# Nanobody variants against a YlxP-like protein

The target was a YlxP-like protein from Candidatus Bipolaricaulota.

Target sequence: MPVGVLQVRLRLPGPRTLKEKRSVVAPVLARARREFNVSAAELDSLDDPKSAVLGFACLSNARRHTDEVLMKLLDTLQGSRDYYIEGHNLSIL

Starting nanobody, numbered sequentially along its chain: QLQLVESGGGLVQAGGSMRLSCAASRNVDIPYMGWHRQAPGKQRELVAKIRYGYIKYADSVKGRFTISRDNTKNTVYLQMNSLKVEDTAVYYCAAGVGYEINYYWGQGTQVTVSS

Predicted starting complex, target first:
């Protein structure tokens, strides 16, 4: 049963405080959960207002479908102007 | 460590064409390669990416730019046609390798489009 994991590193040029960072990151996580039916969380760089590592996971009965869902999620994330993506890893387990 | 070397940048007149190349220093499997750019005073932005057979372009370059890769040489190309002054930027090659989250980045190549 395939499990897909997408991890992304964000650079956030606007936020100067962790409260401002959460105003950028929280909607991203919520949208991912709602639109892509994934588990989502901030995984690292929690104390840095300028950086975040986000993680997303989903299950499907097909590796190709799981890969496509996570690729579409990544495309959506790359369309934002509030941050830019410095890296990602997409793995199907 | 993987090193990426860009080439092909320079000065070109608007309406002209230019081809960028990016070669990886090692012959390893590289699932993701892409081109990003950064104009003075602006945030770095994605231009084009390729992951296995999946290709995506920024809206601003669709129909004008073409990304391709030669997997036998671990080289990615960006063919840029119908160049505009707003395409002026430093162009960076990026690679995603193995289970690493952070991209490997090239040093960048300047592309300047004169009117």
């Amino acid at each position: 049963m395939p499990v897909g994991v997408l991890q992304v590193r964000l650079r956030l040029p606007g936020p100067r405080t962790l409260k401002e960072k959460r105003s950028v990151v929280a909607p991203v996580l919520a949208r991912a959960r709602r639109e892509f039916n994934v588990s989502a969380a901030e995984l690292d760089s929690l104390d840095d207002p300028k950086s975040a590592v986000l993680g997303f996971a989903c299950l499907s009965n097909a590796r190709r479908h799981t890969d496509e869902v996570l690729m579409k999620l990544l495309d959506t994330l790359q369309g934002s102007r509030d941050y830019y993506i410095e890296g990602h890893n997409l793995s199907i387990l | 460590q993987l090193q990426l070397v860009e080439s092909g940048g320079g000065l070109v007149q608007a309406g002209g064409s230019m081809r960028l190349s990016c070669a990886a220093s090692r012959n390893v499997d590289i699932p993701y390669m892409g081109w990003h750019r950064q104009a003075p005073g602006k945030q770095r932005e994605l231009v084009a990416k390729i992951r296995y057979g999946y290709i995506k372009y920024a809206d601003s370059v669709k129909g004008r730019f073409t990304i391709s890769r030669d997997n036998t040489k671990n080289t990615v190309y960006l063919q840029m046609n119908s160049l505009k002054v707003e395409d002026t930027a430093v162009y960076y090659c990026a690679a995603g390798v193995g289970y690493e989250i952070n991209y490997y980045w090239g040093q960048g190549t300047q592309v300047t489009v004169s009117s």

All structures and binding outcomes here were computed, not measured.

## Candidate 1: Y32K/N102W

With Y32K/N102W applied, predicted binding fell far below that of the starting design, which remained the current lead. In the lead, Tyr32 of CDR1 rested against target His88, and Asn102 of CDR3 hydrogen-bonded to target Arg9. The candidate could not be placed reliably, so the loss of one ring and the added bulk of another were both possible causes.

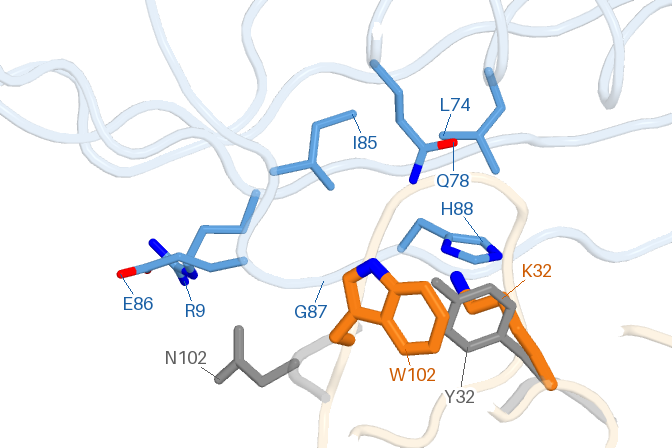
Y32K/N102W overlaid on the lead's pose near target Arg9 and His88, with old side chains gray, new ones orange and target residues blue. These views use one predicted model apiece and draw its polar contacts as dashes; the text counts only contacts that most of the models share.

## Candidate 2: Y99R/Y103A

Under Y99R/Y103A, interaction with the target was predicted to be strongly disfavoured, and no dependable complex emerged. In the lead's CDR3, Tyr99 only grazed target Asn89 and Ser91. Tyr103, by contrast, lay along target Glu86, Gly87 and His88, hydrogen-bonding to His88 and pairing backbones with Glu86. Cutting this ring back to a methyl group was probably the costlier change.

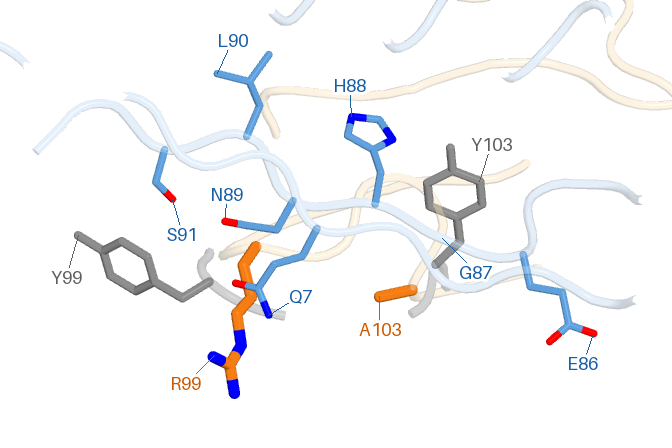
Y99R/Y103A overlaid on the lead's pose along target Glu86 to Ser91.

## Candidate 3: R51K/Y103T

Our model estimated that R51K/Y103T greatly diminished binding, leaving the binder's placement uncertain. Arg51 of CDR2 had formed a salt bridge with target Asp67. Lysine kept the charge with less reach, while threonine was presumably too small to cover the strand beneath Tyr103.

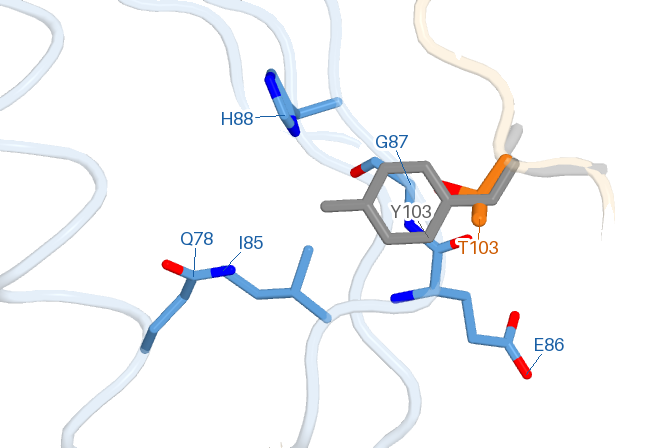
Y103T overlaid on the lead's pose near target Glu86 and His88.

## Candidate 4: Y32F/Y103L

With Y32F/Y103L applied, expected binding was sharply reduced, and no trustworthy pose was found. Both binder tyrosines had leaned on target His88. Phenylalanine preserved a ring at 32, but leucine at 103 offered neither a flat face nor a hydroxyl, suggesting that hydrophobicity alone was insufficient there.

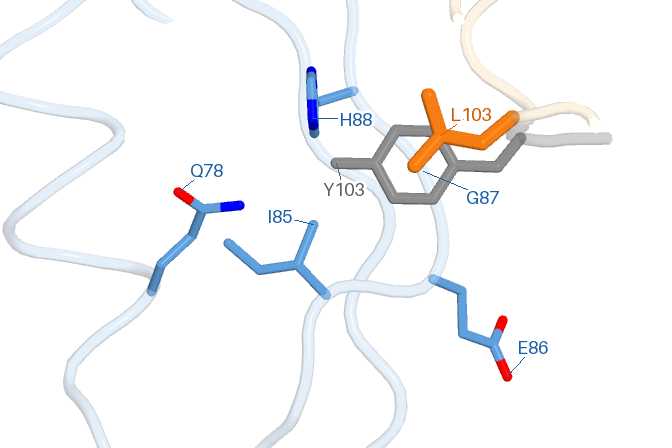
Y103L beside target Glu86, Gly87 and His88.

## Candidate 5: Y99N/E100S

Under Y99N/E100S, the modelled interaction was disfavoured. Both CDR3 residues had been marginal to the interface. Asn99 stayed so, while Ser100 gained a backbone hydrogen bond with target Asn89, and binder Arg51 and Ile101 settled against target Met71 and His88, respectively. These contacts did not explain the decline.

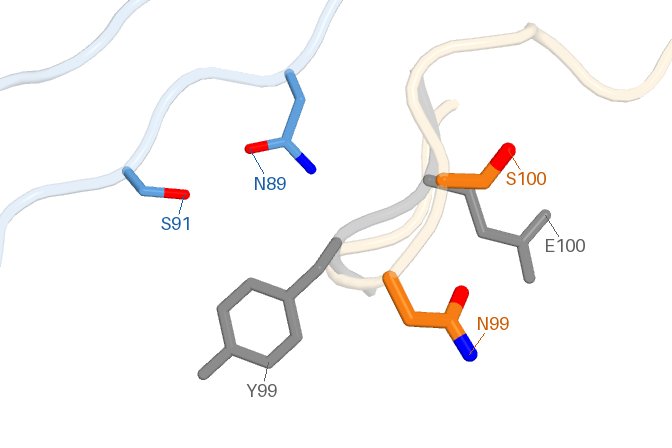
Y99N/E100S near target Asn89 and Ser91.

## Candidate 6: Y32H/Y99L

Our model estimated that Y32H/Y99L diminished binding. His32 still met target His88, and Leu99 skimmed target Asn89 and Ser91 as tyrosine had. The smaller, more polar ring at 32 may have packed less well, but the contacts showed no clear cause.

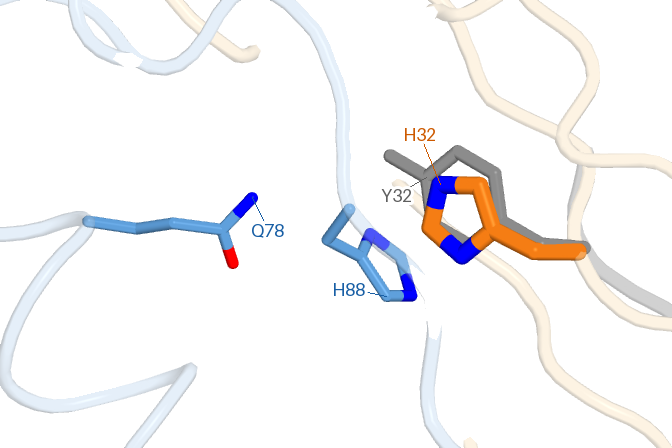
Y32H near target Gln78 and His88.

## Candidate 7: Y99H/Y103R

With Y99H/Y103R applied, predicted binding dropped steeply, and the complex could not be modelled with confidence. Tyr99 had little contact to lose. At 103, a flexible, charged arginine was probably a poor substitute for a ring lying across target Glu86 to His88.

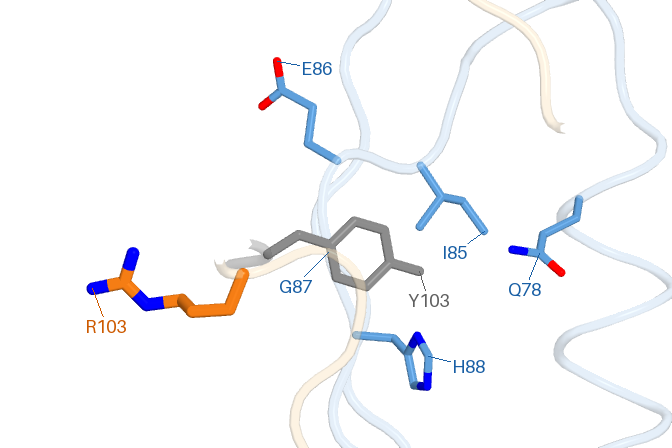
Y103R overlaid on the lead's pose near target Glu86 and His88.

## Candidate 8: E100S/N102D

Under E100S/N102D, the computed interaction was essentially unaffected, and neither change was kept. Asp102 nestled against target Arg9, turning asparagine's hydrogen bond into a salt bridge. Binder Ser100 and Val97 gained backbone hydrogen bonds with target Asn89. These additions brought no net benefit, perhaps because the two changes offset each other.

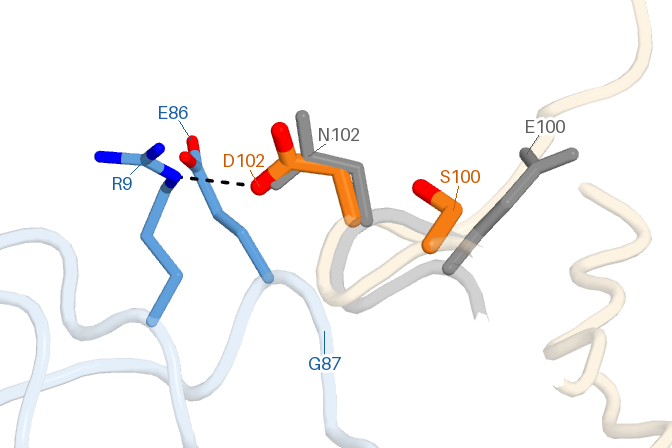
E100S/N102D with target Arg9, Glu86 and Gly87.

## Candidate 9: Y99L/N102R

Our model estimated that Y99L/N102R weakened binding. Leu99 remained peripheral. Arg102 formed a salt bridge with target Glu86 but brought its positive charge close to target Arg9, formerly a hydrogen-bond partner. Repulsion plausibly outweighed the new bridge, although binder Gln43 also lost its packing against target Tyr84.

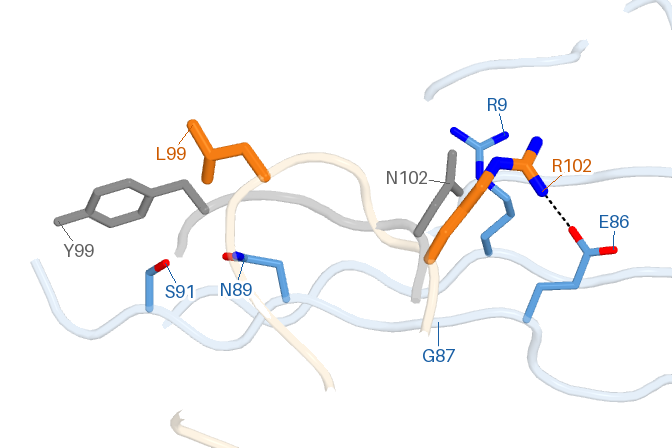
Y99L/N102R near target Arg9, Glu86 and Asn89.

## Candidate 10: Y54R/N102D

With Y54R/N102D applied, predicted binding was enhanced, and this candidate became the current lead. In CDR2, Arg54 kept tyrosine's contact with target Met71 and replaced its packing and hydrogen bond at target Asp75 with a salt bridge. Asp102 again paired with target Arg9, while binder Leu46 and Arg51 gained contact with target Gln78 and Met71, respectively. Complementary charge probably helped, though neither change was tested alone.

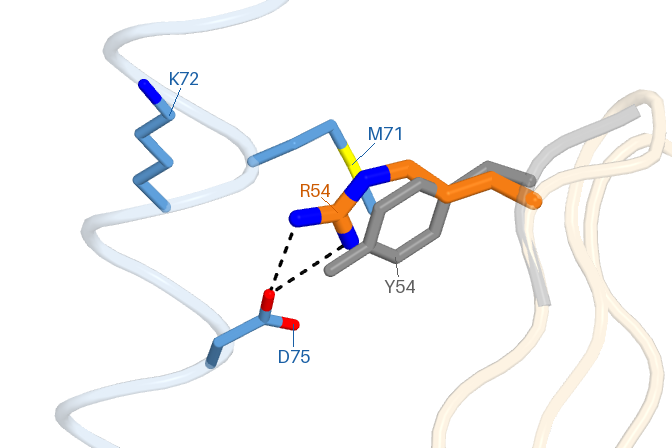
Y54R beside target Met71, Lys72 and Asp75.

## Candidate 11: Y52R/R54Y

Under Y52R/R54Y, the modelled interaction was favoured further, giving a new lead that carried Y52R/N102D. The restored Tyr54 lay against target Met71 and Asp75 and regained its hydrogen bond to the latter, so a salt bridge from 54 appeared unnecessary. Neither tyrosine nor arginine at CDR2 position 52 touched the target consistently, leaving any contribution from that change unexplained.

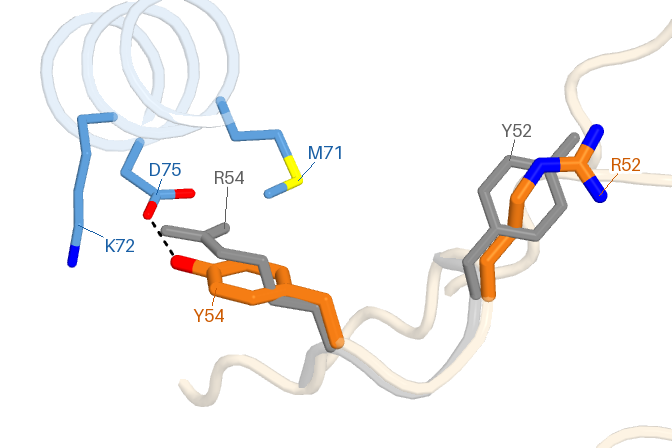
Y52R/R54Y with target Met71, Lys72 and Asp75.

## Candidate 12: Y32F/R51K

Our model estimated that Y32F/R51K diminished binding. Phe32 retained the contact with target His88. In the current lead, Arg51 bridged to target Asp67 and rested on target Leu90, whereas Lys51 scarcely reached Asp67. The shorter side chain seemed to keep the charge without securing a partner.

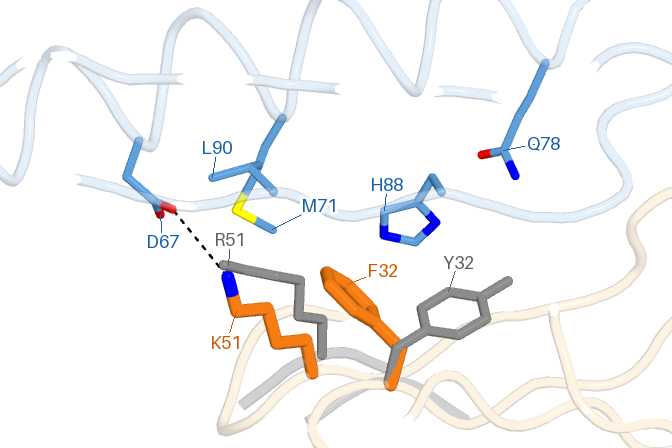
Y32F/R51K near target Asp67, His88 and Leu90.

## Candidate 13: Y99T/Y103F

With Y99T/Y103F applied, expected binding was reduced. Thr99 only brushed target Asn89. Phe103 still covered target Glu86 to His88 but lost the hydrogen bond to His88 and the backbone pairing with Glu86. The decline was milder than with other replacements at 103, suggesting that the ring supported the pose and the hydroxyl refined it.

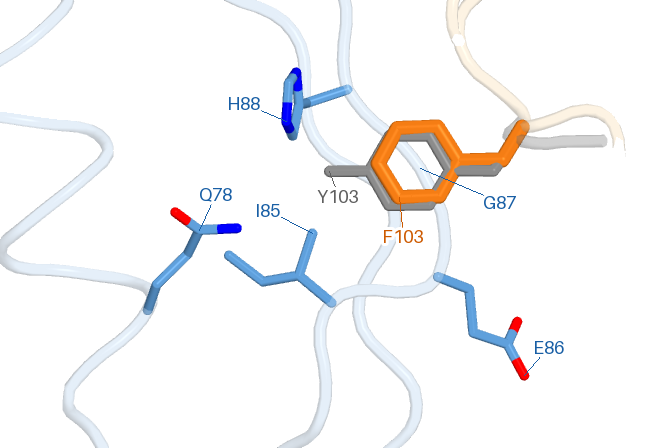
Y103F beside target Glu86, Gly87 and His88.

## Candidate 14: R51S/Y103E

Under R51S/Y103E, interaction was predicted to be heavily disfavoured, with no reliable arrangement of the two chains. Serine was presumably too short to reproduce Arg51's contacts with target Asp67 and Leu90. Glutamate removed the ring at 103 and would have put negative charge near target Glu86.

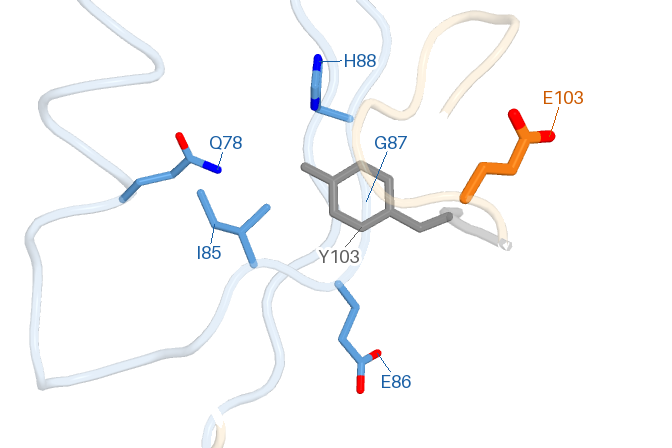
Y103E overlaid on the lead's pose near target Glu86 and His88.

## Candidate 15: Y99F/D102P

Our model estimated that Y99F/D102P severely diminished binding, and it found no convincing pose. Phenylalanine was a conservative change at a peripheral site. Proline, however, removed the salt bridge to target Arg9 and may have distorted the backbone between binder Ile101 and Tyr103, both of which had paired with the target strand.

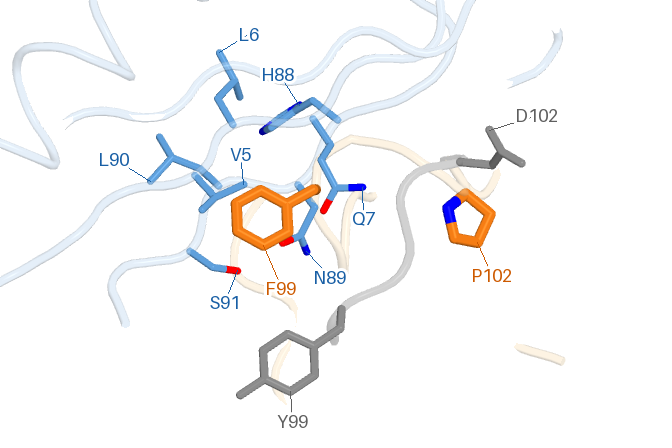
Y99F/D102P overlaid on the lead's pose near target Gln7, His88 and Asn89.

## Candidate 16: R51L/Y99G

With R51L/Y99G applied, predicted binding was enhanced, and both changes joined the current lead. Leu51 traded arginine's contacts with target Asp67 and Leu90 for hydrophobic packing against target Met71, and in this design binder Arg52 bridged to Asp67. Gly99 took over from binder Gly98 a backbone hydrogen bond with target Asn89, while Tyr103 gained contact with target Ile85. A better nonpolar match, a more pliable loop or both could have been responsible.

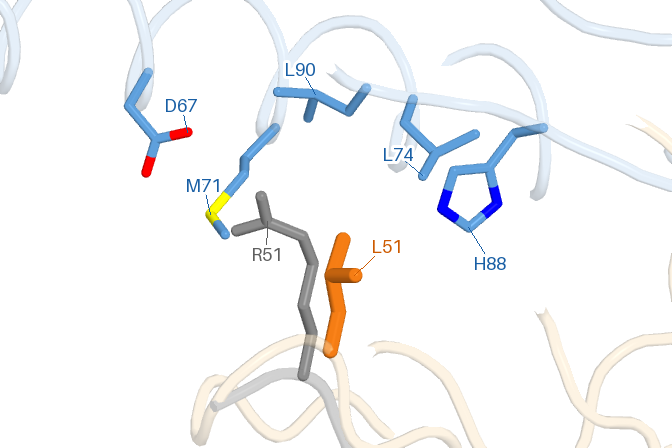
R51L among target Asp67, Met71 and Leu90.

## Candidate 17: R52N/E100S

Under R52N/E100S, the computed interaction was disfavoured. The short, neutral Asn52 gave up the salt bridge to target Asp67 and found no lasting replacement. Ser100 gained a backbone hydrogen bond with target Asn89, but Gly99 lost its own, making the missing charge pair the likelier cause.

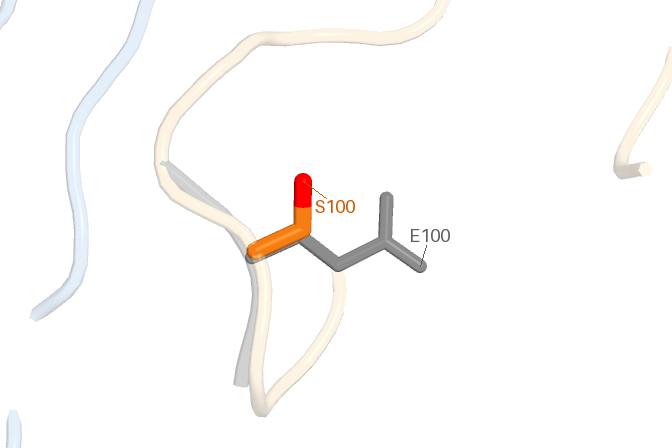
E100S, with no target residue close enough to be drawn.

## Candidate 18: L51H/Y54L

Our model estimated that L51H/Y54L left binding about the same, so the current lead stood. His51 kept the contact with target Met71 and added packing and a hydrogen bond with target His88. Leu54 lost tyrosine's hold on target Asp75 and hardly met Met71. A gain at one site may have balanced a loss at the other.

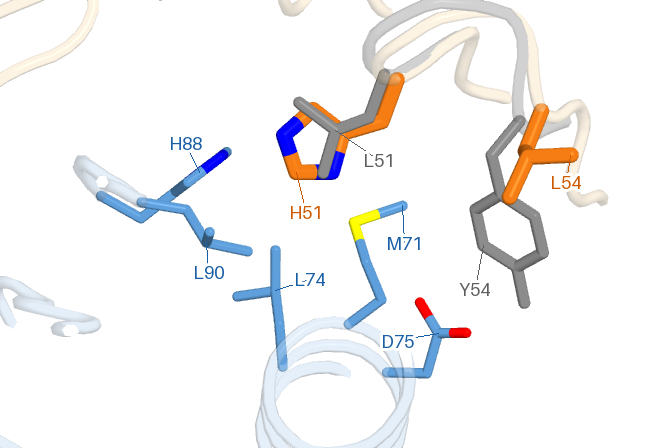
L51H/Y54L near target Met71, Asp75 and His88.

## Candidate 19: K49V/R52L

With K49V/R52L applied, predicted binding was greatly reduced. Lys49 of CDR2 had formed a salt bridge with target Asp75 and a hydrogen bond with target Gln78, while Arg52 had paired with target Asp67. Neither nonpolar replacement engaged this acidic helix. Binder Tyr54 also lost its packing against Asp75, and a new bridge to that residue from binder Lys56 apparently could not compensate.

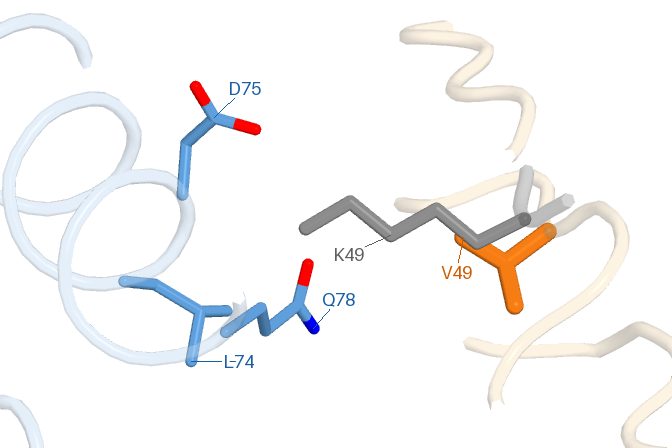
K49V near target Leu74, Asp75 and Gln78.

## The R51L/Y52R/Y99G/N102D design

Candidate 16 was the best overall, with a confidently modelled interface and far better predicted binding than the starting nanobody.

Final sequence: QLQLVESGGGLVQAGGSMRLSCAASRNVDIPYMGWHRQAPGKQRELVAKILRGYIKYADSVKGRFTISRDNTKNTVYLQMNSLKVEDTAVYYCAAGVGGEIDYYWGQGTQVTVSS

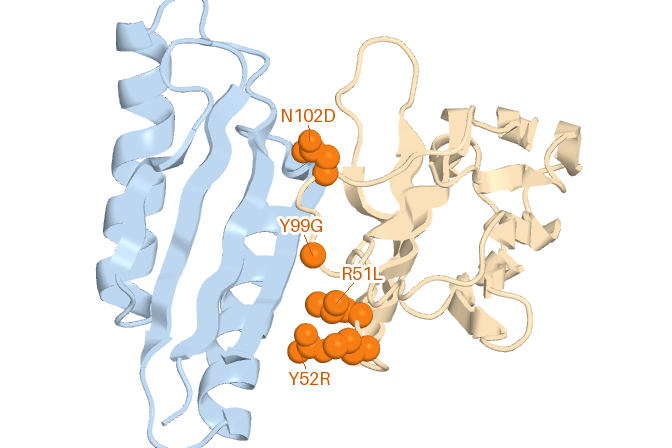
The final complex, with the target pale blue, the binder pale orange and the side chains that differ from the start as orange spheres.

## What this target wants from a binder

The predictions favoured a CDR3 that paired with the target strand, through the backbones of binder Ile101 and Tyr103 and target His88 and Glu86. Tyrosine appeared best at 103, supplying both a ring and a hydroxyl, with binder Tyr32 also resting on His88. The best design added an acidic Asp102 opposite target Arg9 and a flexible Gly99 beside target Asn89.

Along the target helix, the predictions favoured positive side chains at binder positions 49 and 52, facing target Asp75 and Asp67. Target Met71 was suited by Leu51 and Tyr54 of the binder, the latter also hydrogen-bonding to Asp75. Framework residues His36, Gln43, Arg44 and Trp105 extended the interface around target Tyr84.

Because changes came in pairs, these individual preferences remained inferences. The predictions argued against replacing Tyr103, placing arginine, tryptophan or proline at 102, and stripping the positive charges from 49 and 52.